# Side-chain recognition between an antibody Fv and a PDZ domain

An asparagine sits in a loop just beyond a helix of the target, a PDZ domain-containing protein from Bilateria, and offers both its amide and its backbone for hydrogen bonding. Around it lie charged side chains, several strands and a loop bearing a valine. Together they form the site addressed by the antibody Fv variants compared here. All structures and binding outcomes below come from computation, and none has been measured.

Target sequence: MTAPLLGGFGFNVKGQVSEGGQLRSLNGQLYAPLQHVSAVLPDGAAERANLRRGDRILQVNGVNVEGATHRHVVDLIKHGGDRLTMIVISVEDSEVDNSNYTSCQISCPP

Starting Fv: VH: QVQLQESGPGLVKPSETLSLTCTVSGFSVSRAHWHWVRQAPGKGLEWLGVIYRSGSTKYNTPFTSRLTISVDTSKNQFSLKLSSVTAADTAVYYCAVQLRSVLGHWGQGTLVTVSS VL: EIVLTQSPDFQSVTPKEKVTITCRASQSLVQALHWYQQKPDQSPKLLIKSATVLQSGIPSRFSGSGSGTDFTLTINSLEAEDAATYYCQQFVIGRFTFGQGTKLEIK

Here is the predicted structure of the unmutated complex.
């Protein structure tokens, strides 16, 4: 992984640097552009919470981030301290979970 | 659909090692995080530990010195060993699979009694 | 360490009535609080995830609400088959914590 890891949670986020944008279809629903998980550190806090590369981020710590800038999403993740709760939309058929809409709670190790 | 089934001896003598196996079907054991949870008779659920997809483990604090969770990928199984058991370890033992932050599928449970 | 405290520990209930079970977390979970049902002699079953999301196959009389530290499981028009023990659960860094349970019995 060449991208920085956010807040010790062991994942990275990529997406637009500007706000707003055209609605895009994701799993049959329309959203303004979403930031996505671009990398997940093996055996890190995010992987242990079952976060997957390609997951689209809809909420960070209760705040909807649809159409948000990359900076805004990163700031929200960092301002939560050593705990993070996200609602993500899975774009891969993951293992035993076939839900396209789920939440993840991620905490930094002490 | 993933299915989990616990197996092992129902009776274990005090001071010996409790050993259980969870057989997984319909999904590869190497691709998920797998948990053990127990429930003493008439009591609540007690999380014991997890083996992560990476092979790393994490155990609930009271069990760190006595608990080992392991995986056998060739048999698509994961296992629990709890050493130095006492009557307080009598419980129904469940295996379960992690879906994001929940335990989405559980085995039927197996009662283990610790008695002379 | 996050502690989950359920209320009540036990409730004797009448069919067709509304039942409310609460779970309080010692620290904010935002919405990351989950509910399980365990019927007698059965394994636990996931009922609601993320405070409000009803799982497939669960009757619509079940609902969840709350955020932060205070969460509620509601059963509208209780049925006899709902006699069970209910647990709330949270997750922190691979550690699963359950509430102590709420047992519902039918009068």
């Amino acid at each position: 992984m060449t991208a920085p890891l956010l807040g010790g949670f062991g994942f990275n986020v990529k997406g637009q640097v500007s706000e707003g944008g055209q609605l895009r279809s994701l799993n049959g629903q329309l959203y303004a552009p979403l930031q996505h998980v671009s990398a997940v550190l093996p055996d890190g806090a995010a992987e242990r919470a079952n976060l997957r590369r390609g997951d689209r981020i809809l909420q960070v710590n209760g705040v909807n981030v649809e159409g948000a800038t990359h900076r805004h999403v990163v700031d929200l993740i960092k301002h939560g301290g050593d705990r993070l709760t996200m609602i993500v939309i899975s774009v891969e058929d993951s293992e035993v979970d076939n839900s396209n809409y789920t939440s993840c709670q991620i905490s930094c190790p002490p | 659909q993933v299915q989990l089934q616990e197996s092992g001896p129902g009776l274990v003598k005090p001071s010996e090692t409790l050993s259980l196996t969870c057989t997984v079907s319909g999904f590869s054991v190497s691709r998920a995080h797998w948990h053990w949870v127990r429930q003493a008779p008439g009591k609540g659920l007690e999380w014991l530990g997890v083996i992560y997809r990476s092979g790393s483990t994490k155990y609930n604090t009271p069990f760190t010195s006595r608990l080992t969770i392991s995986v056998d990928t060739s048999k698509n199984q994961f296992s629990l060993k709890l050493s130095s058991v006492t009557a307080a370890d009598t419980a129904v033992y469940y295996c379960a699979v992690q879906l994001r932050s929940v335990l989405g599928h559980w085995g039927q449970g197996t009662l283990v009694t610790v008695s002379s | 360490e996050i502690v989950l405290t359920q209320s009540p520990d036990f409730q004797s209930v009448t069919p067709k009535e509304k039942v409310t079970i609460t779970c309080r977390a010692s620290q904010s979970l935002v919405q990351a609080l989950h509910w399980y049902q365990q019927k007698p002699d059965q394994s636990p079953k996931l009922l609601i995830k993320s405070a409000t999301v009803l799982q497939s196959g669960i009757p619509s009389r079940f609902s969840g609400s709350g955020s932060g530290t205070d969460f509620t499981l509601t059963i509208n028009s209780l049925e006899a088959e709902d006699a069970a023990t209910y647990y709330c659960q949270q997750f922190v860094i691979g550690r699963f914590t359950f509430g102590q349970g709420t047992k519902l019995e039918i009068k």

Binder residues carry the prefix H: or L: for the heavy or light chain, and target residues have no prefix. Numbering is sequential along each chain. Each mutant is compared with its parent, the best design up to that point.

In the starting model, CDR-H3 meets that asparagine, Asn50, along with Asp55. CDR-H1 and CDR-H2 face the helix at Glu47 and Arg48, and hydrophobic heavy-chain residues gather around Val96. The light chain lies across the strands that carry Arg83, Thr85, Ser103 and Gln105.

## 1. L:Phe91Val

With L:Phe91Val in CDR-L3, predicted affinity rises. The phenylalanine rests against Ala49 in the helix, whereas the valine only grazes Gln105. Elsewhere, the backbone of L:Ser28 gains a hydrogen bond to Arg83. Since direct packing decreases, the benefit may come from a smaller hydrophobic group letting the neighbouring loops settle. The substitution is carried forward.

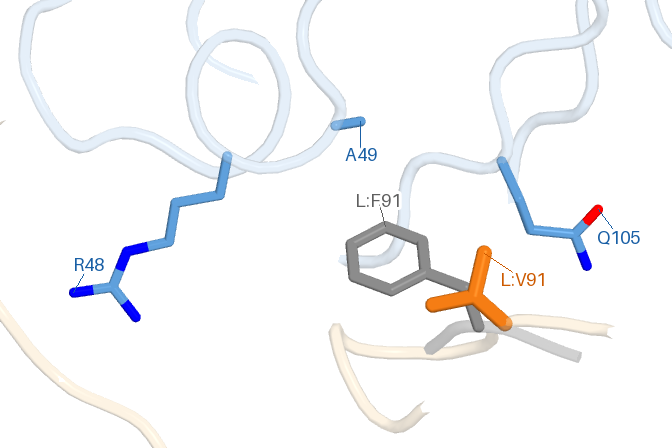
L:Phe91Val beside Arg48, Ala49 and Gln105, with the old side chain in gray, the new one in orange and target residues in blue. These views use one predicted model apiece and draw its polar contacts as dashes; a bond that most other predictions lack is treated as absent in the text.

## 2. H:Arg100Lys and L:Gln27Asp

The mutant combining H:Arg100Lys in CDR-H3 with L:Gln27Asp in CDR-L1 comes out ahead in the prediction. Like the arginine, the lysine forms a salt bridge with Asp55, donates a hydrogen bond to the Asn50 backbone and lies against Thr102 and Cys104, close to the like charge of Arg52. It adds packing with Asn50 and Val88 and a hydrogen bond to Ser90.

In the light chain, the aspartate turns a hydrogen bond with Arg83 into a salt bridge. L:Ser28 loses its bond to Arg83, while H:Ser101 pairs backbone to backbone with Ser103. Either substitution could account for the gain, and both enter the parent.

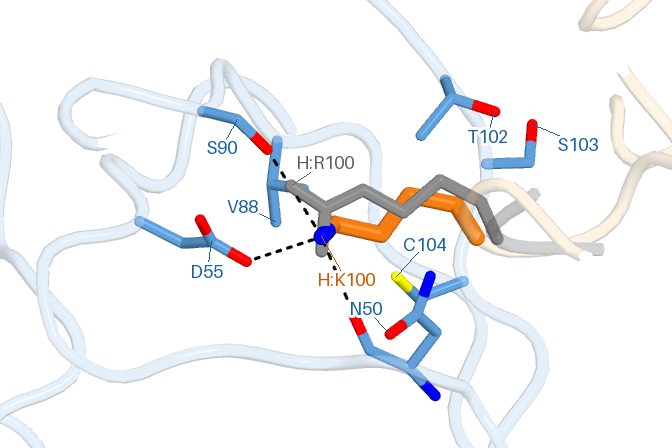
H:Arg100Lys among Asn50, Asp55, Val88, Ser90, Thr102 and Cys104.

## 3. H:Tyr52Asn and H:Arg53Asn

Predicted affinity falls sharply when H:Tyr52Asn and H:Arg53Asn are made together in CDR-H2. In the parent, the tyrosine leans on Arg48, and the arginine both packs and pairs its charge with Glu47. The mutant cannot be placed reliably, so its contacts are unknown. Asparagines are probably too short to maintain this hold on the helix, although the pair does not reveal each one's share of the loss. Neither is kept.

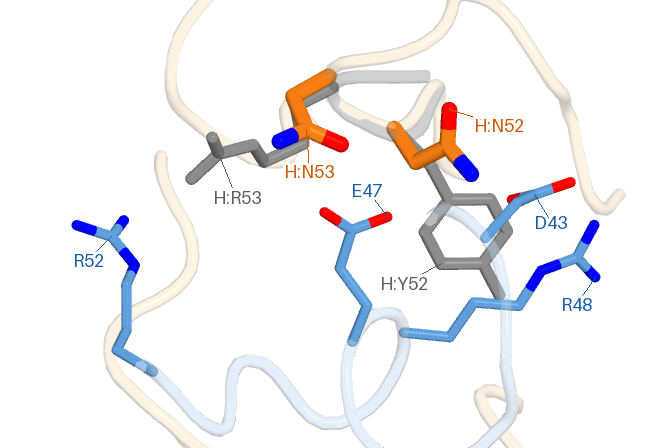
H:Tyr52Asn and H:Arg53Asn laid onto the parent's pose, with Asp43, Glu47, Arg48 and Arg52.

## 4. H:Ser56Arg

The predicted effect of H:Ser56Arg, also in CDR-H2, is strongly negative. The serine donates a hydrogen bond to Asp43 in a target loop, and the arginine mutant yields no dependable structure of the complex. A positive charge might seem well matched to an aspartate, but a gap that suits a hydroxyl may be too tight for arginine, and nearby Arg48 could repel it. The serine stays.

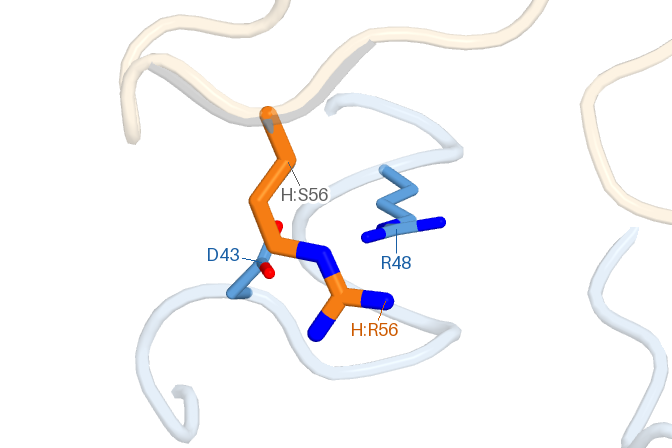
H:Ser56Arg superimposed on the parent's pose near Asp43 and Arg48.

## 5. L:Ala32Asn

L:Ala32Asn in CDR-L1 makes the Fv far less likely to bind, by the model. The alanine methyl only brushes Thr85, Ser103 and Gln105, and the mutant's position on the target is uncertain. Such light contact need not mean spare room: the alanine may sit where a larger, polar amide cannot fit against the strands. The parent is retained.

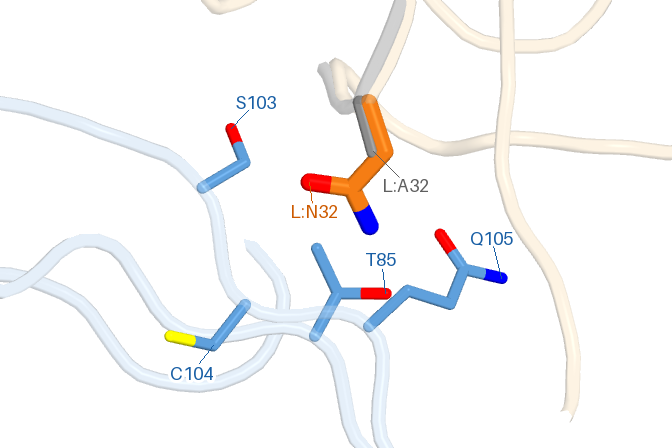
L:Ala32Asn laid onto the parent's pose, facing Thr85, Ser103, Cys104 and Gln105.

## 6. H:Arg53Asn

With H:Arg53Asn alone, predicted binding is greatly reduced. The parent's arginine lies along Glu47 and forms a salt bridge with it, despite the positive charge of Arg52 close by. No trustworthy pose emerges for the asparagine, which presumably lacks the reach, and certainly the charge, to do the same. This substitution is enough to produce a loss like that of mutant 3, leaving the importance of H:Tyr52 unresolved. The arginine remains.

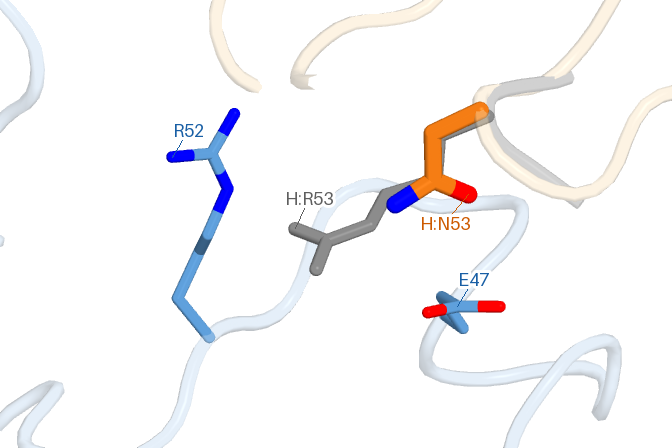
H:Arg53Asn superimposed on the parent's pose beside Glu47 and Arg52.

## 7. L:Ser50His

L:Ser50His in CDR-L2 leaves predicted binding essentially unchanged. The serine hydrogen-bonds to the side chain and backbone of Ser103. The histidine gives up these bonds and sets its ring against Ile87 and Ser103, so added packing appears to offset lost polar contact. With no clear advantage, it is not adopted.

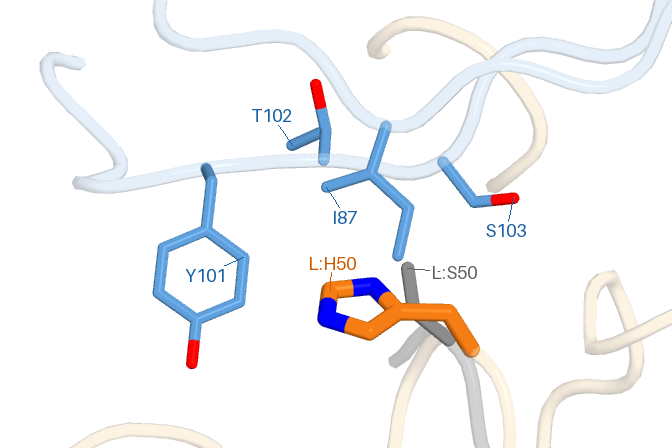
L:Ser50His with Ile87, Tyr101, Thr102 and Ser103.

## 8. L:Val91Ser

Back in CDR-L3, L:Val91Ser comes out behind in the prediction. The valine's glancing contact with Gln105 disappears, and the serine finds no lasting partner on the target. L:Ala32 and L:Val92 gain packing with Gln105 and Arg83 respectively, but H:Arg53 loses its packing with Glu47 and H:Ser101 its bonds to the Ser103 backbone.

These changes in the other chain suggest that the position helps shape the binding surface. A compact hydrophobic group seems to do so better than either a bulky ring or a small hydroxyl, and valine is kept.

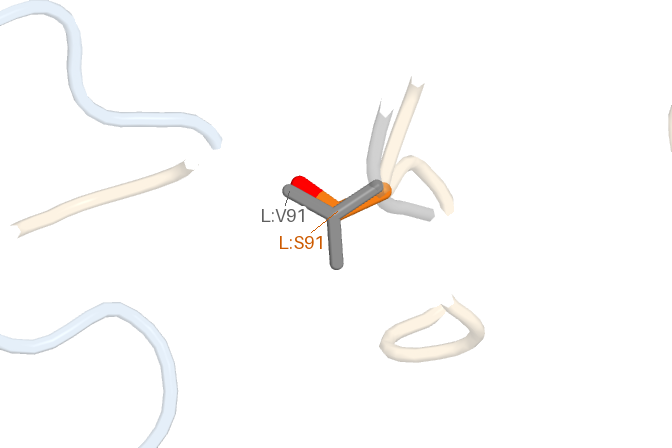
L:Val91Ser, with no target residue near enough to be drawn.

## 9. H:Lys100Thr

H:Lys100Thr in CDR-H3 causes a steep fall in predicted affinity. The lysine extends along Asn50, Val88, Thr102 and Cys104 to reach Asp55 and Ser90. The model settles on no reliable arrangement for the mutant, but a short, branched threonine is unlikely to span that distance. The parent stands.

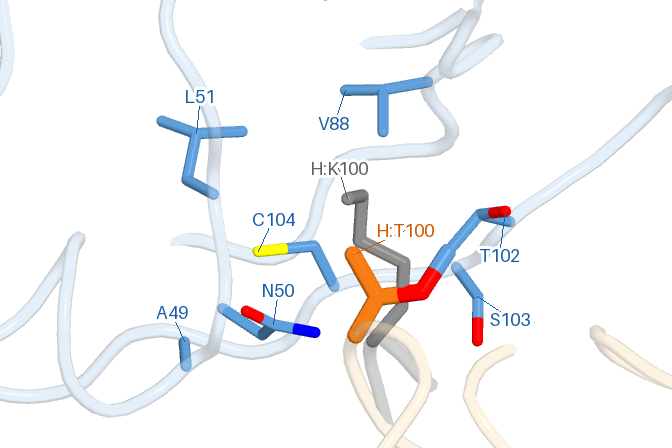
H:Lys100Thr near Ala49, Asn50, Leu51, Val88, Thr102 and Cys104.

## 10. H:Ala32Asn

With H:Ala32Asn in CDR-H1, predicted binding is improved. The alanine scarcely reaches Arg52, while the asparagine hydrogen-bonds to both Asn50 and Arg52. An amide can donate and accept hydrogen bonds, which plausibly suits this polar loop.

The surrounding network also shifts. The H:Lys100 backbone takes over a bond to Asn50 from H:Gln98, and H:Ser101 exchanges a bond to the Gln105 backbone for one to Ser103. H:Arg53 loses its salt bridge but still lies against Glu47, suggesting that its value goes beyond charge pairing. This mutant becomes the parent.

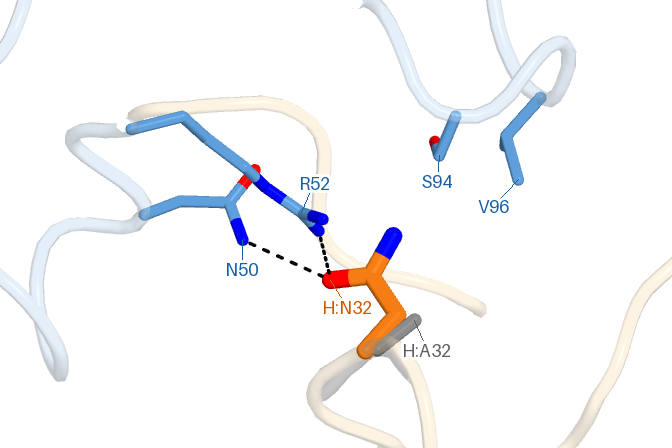
H:Ala32Asn with Asn50, Arg52, Ser94 and Val96.

## 11. H:Lys100Tyr

The predicted effect of H:Lys100Tyr is about neutral. The tyrosine preserves the backbone bond to Asn50 and the packing with Asn50, Val88, Thr102 and Cys104. It meets Asp55 through packing and a hydrogen bond in place of the salt bridge, and it sheds both the Ser90 bond and the like-charge approach to Arg52. Nearby, H:Phe27 shifts from Ser94 to Glu95, H:Arg31 loses its backbone bond to Arg52, and H:His33 its packing with Glu47.

A positive charge thus appears dispensable if the side chain fills the space and brings a polar tip to Asp55. The parent keeps its lysine.

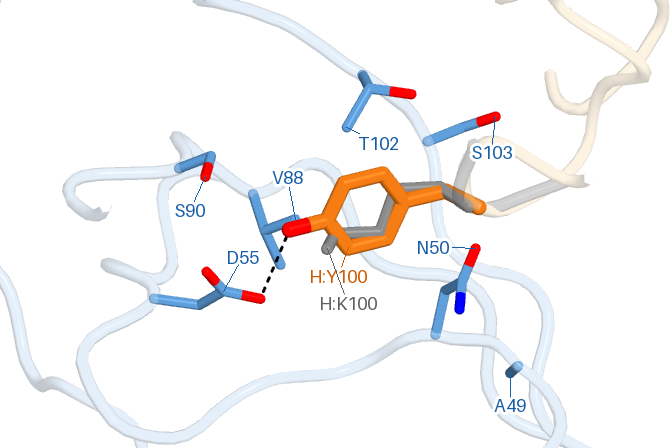
H:Lys100Tyr among Asn50, Asp55, Val88, Ser90 and Thr102.

## 12. L:Lys49Asn

The framework substitution L:Lys49Asn finishes roughly level with the parent in the prediction. The lysine hydrogen-bonds to Ser99 and Thr102 and lies against Tyr101 and Thr102, whereas the asparagine bonds to the Tyr101 backbone. H:Phe27 gains contact with Glu95, and H:Ser101 trades a bond to Ser103 for one to the Gln105 backbone. This part of the site seems to accept alternative polar arrangements. The substitution is not carried forward.

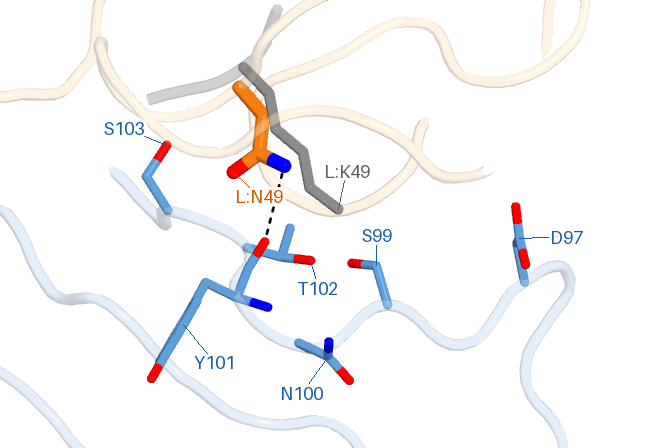
L:Lys49Asn alongside Asp97, Ser99, Asn100, Tyr101 and Thr102.

## 13. H:Lys100Pro

H:Lys100Pro comes out far behind in the prediction. Proline still touches Asn50 and Thr102, but it loses the lysine's hydrogen bonds to Asn50 and its contacts with Asp55, Val88, Ser90 and Cys104. H:Gln98 gains a bond to Asn50, while H:Phe27, H:Arg31 and H:His33 all give up contacts. Short reach is the likely cause, perhaps compounded by a rigid ring with no backbone NH. Lysine is retained.

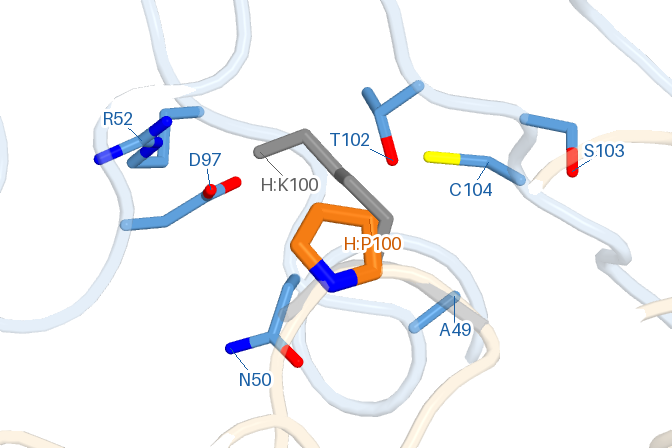
H:Lys100Pro with Asn50, Arg52, Asp97, Thr102 and Cys104.

## 14. L:Asp27Ser

Predicted affinity holds about steady with L:Asp27Ser in CDR-L1. The salt bridge to Arg83 gives way to a faint contact, and H:Phe27 picks up packing with Glu95. The ion pair apparently contributes little, perhaps because water competes for both charges. This points toward H:Arg100Lys as the source of the gain in mutant 2, although that substitution is never tested alone. The aspartate stays.

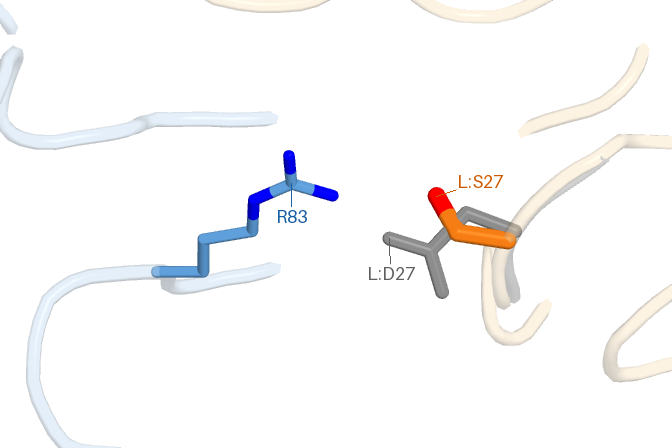
L:Asp27Ser opposite Arg83.

## 15. H:Lys100Gly

By the model, the H:Lys100Gly mutant is much less likely to bind. Glycine only skims Ala49, Asn50 and the strand from Thr102 to Cys104, and it cannot reach Asp55. L:Lys49 loses its bond to Thr102, and H:Ser101 and L:Ser50 lose bonds to Ser103. New contacts from H:Gln98 to Asn50, and from H:Ser101 and L:Ala32 to Gln105, evidently do not compensate. Removing the side chain probably leaves a gap and loosens the loop, and the substitution is dropped.

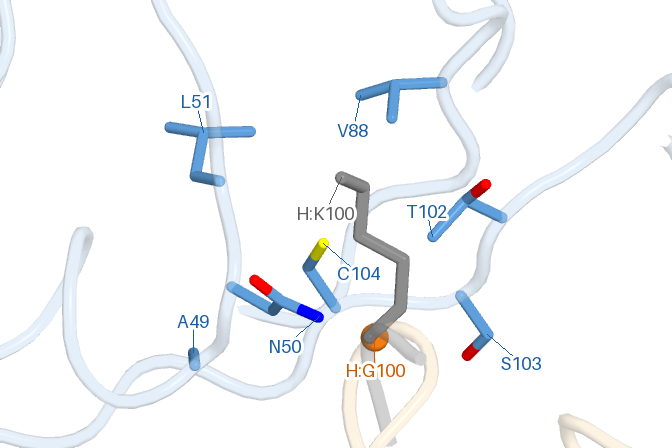
H:Lys100Gly near Ala49, Asn50, Val88, Thr102, Ser103 and Cys104.

## The resulting design

The best design overall is mutant 10, which carries L:Phe91Val, H:Arg100Lys, L:Gln27Asp and H:Ala32Asn. Its predicted binding is far better than that of the starting Fv, and its interface is modelled with confidence.

Final Fv: VH: QVQLQESGPGLVKPSETLSLTCTVSGFSVSRNHWHWVRQAPGKGLEWLGVIYRSGSTKYNTPFTSRLTISVDTSKNQFSLKLSSVTAADTAVYYCAVQLKSVLGHWGQGTLVTVSS VL: EIVLTQSPDFQSVTPKEKVTITCRASDSLVQALHWYQQKPDQSPKLLIKSATVLQSGIPSRFSGSGSGTDFTLTINSLEAEDAATYYCQQVVIGRFTFGQGTKLEIK

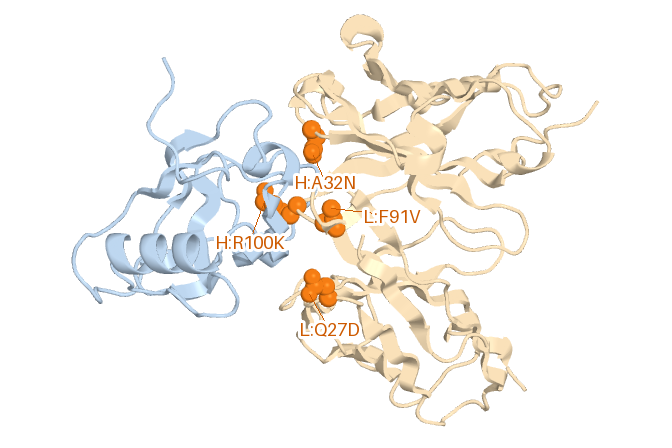
The whole final complex, with the target in pale blue, the binder in pale orange and side chains that differ from the start as orange spheres.

## What this target wants from a binder

The predictions favor an interface built around Asn50 and Asp55. H:100 needs a long side chain with a polar end that packs along Val88, Thr102 and Cys104 and reaches Asp55. Lysine and tyrosine serve about equally, whereas threonine, proline and glycine are strongly disfavored. Beside it, asparagine is preferred to alanine at H:32, where it bonds to Asn50 and Arg52.

In CDR-H2, the model favors the long arginine at H:53 against Glu47 and the small hydroxyl at H:56 against Asp43. Asparagine at the former and arginine at the latter are best avoided. In the light chain, it prefers a small alanine to asparagine at L:32, and a compact, hydrophobic valine to phenylalanine or serine at L:91, even though neither preferred residue makes much contact with the target.

L:27, L:49 and L:50 tolerate the alternatives tried, despite the salt bridge or hydrogen bonds they give up. The hydrophobic cluster around Val96 persists from start to finish, but no mutant tests its contribution.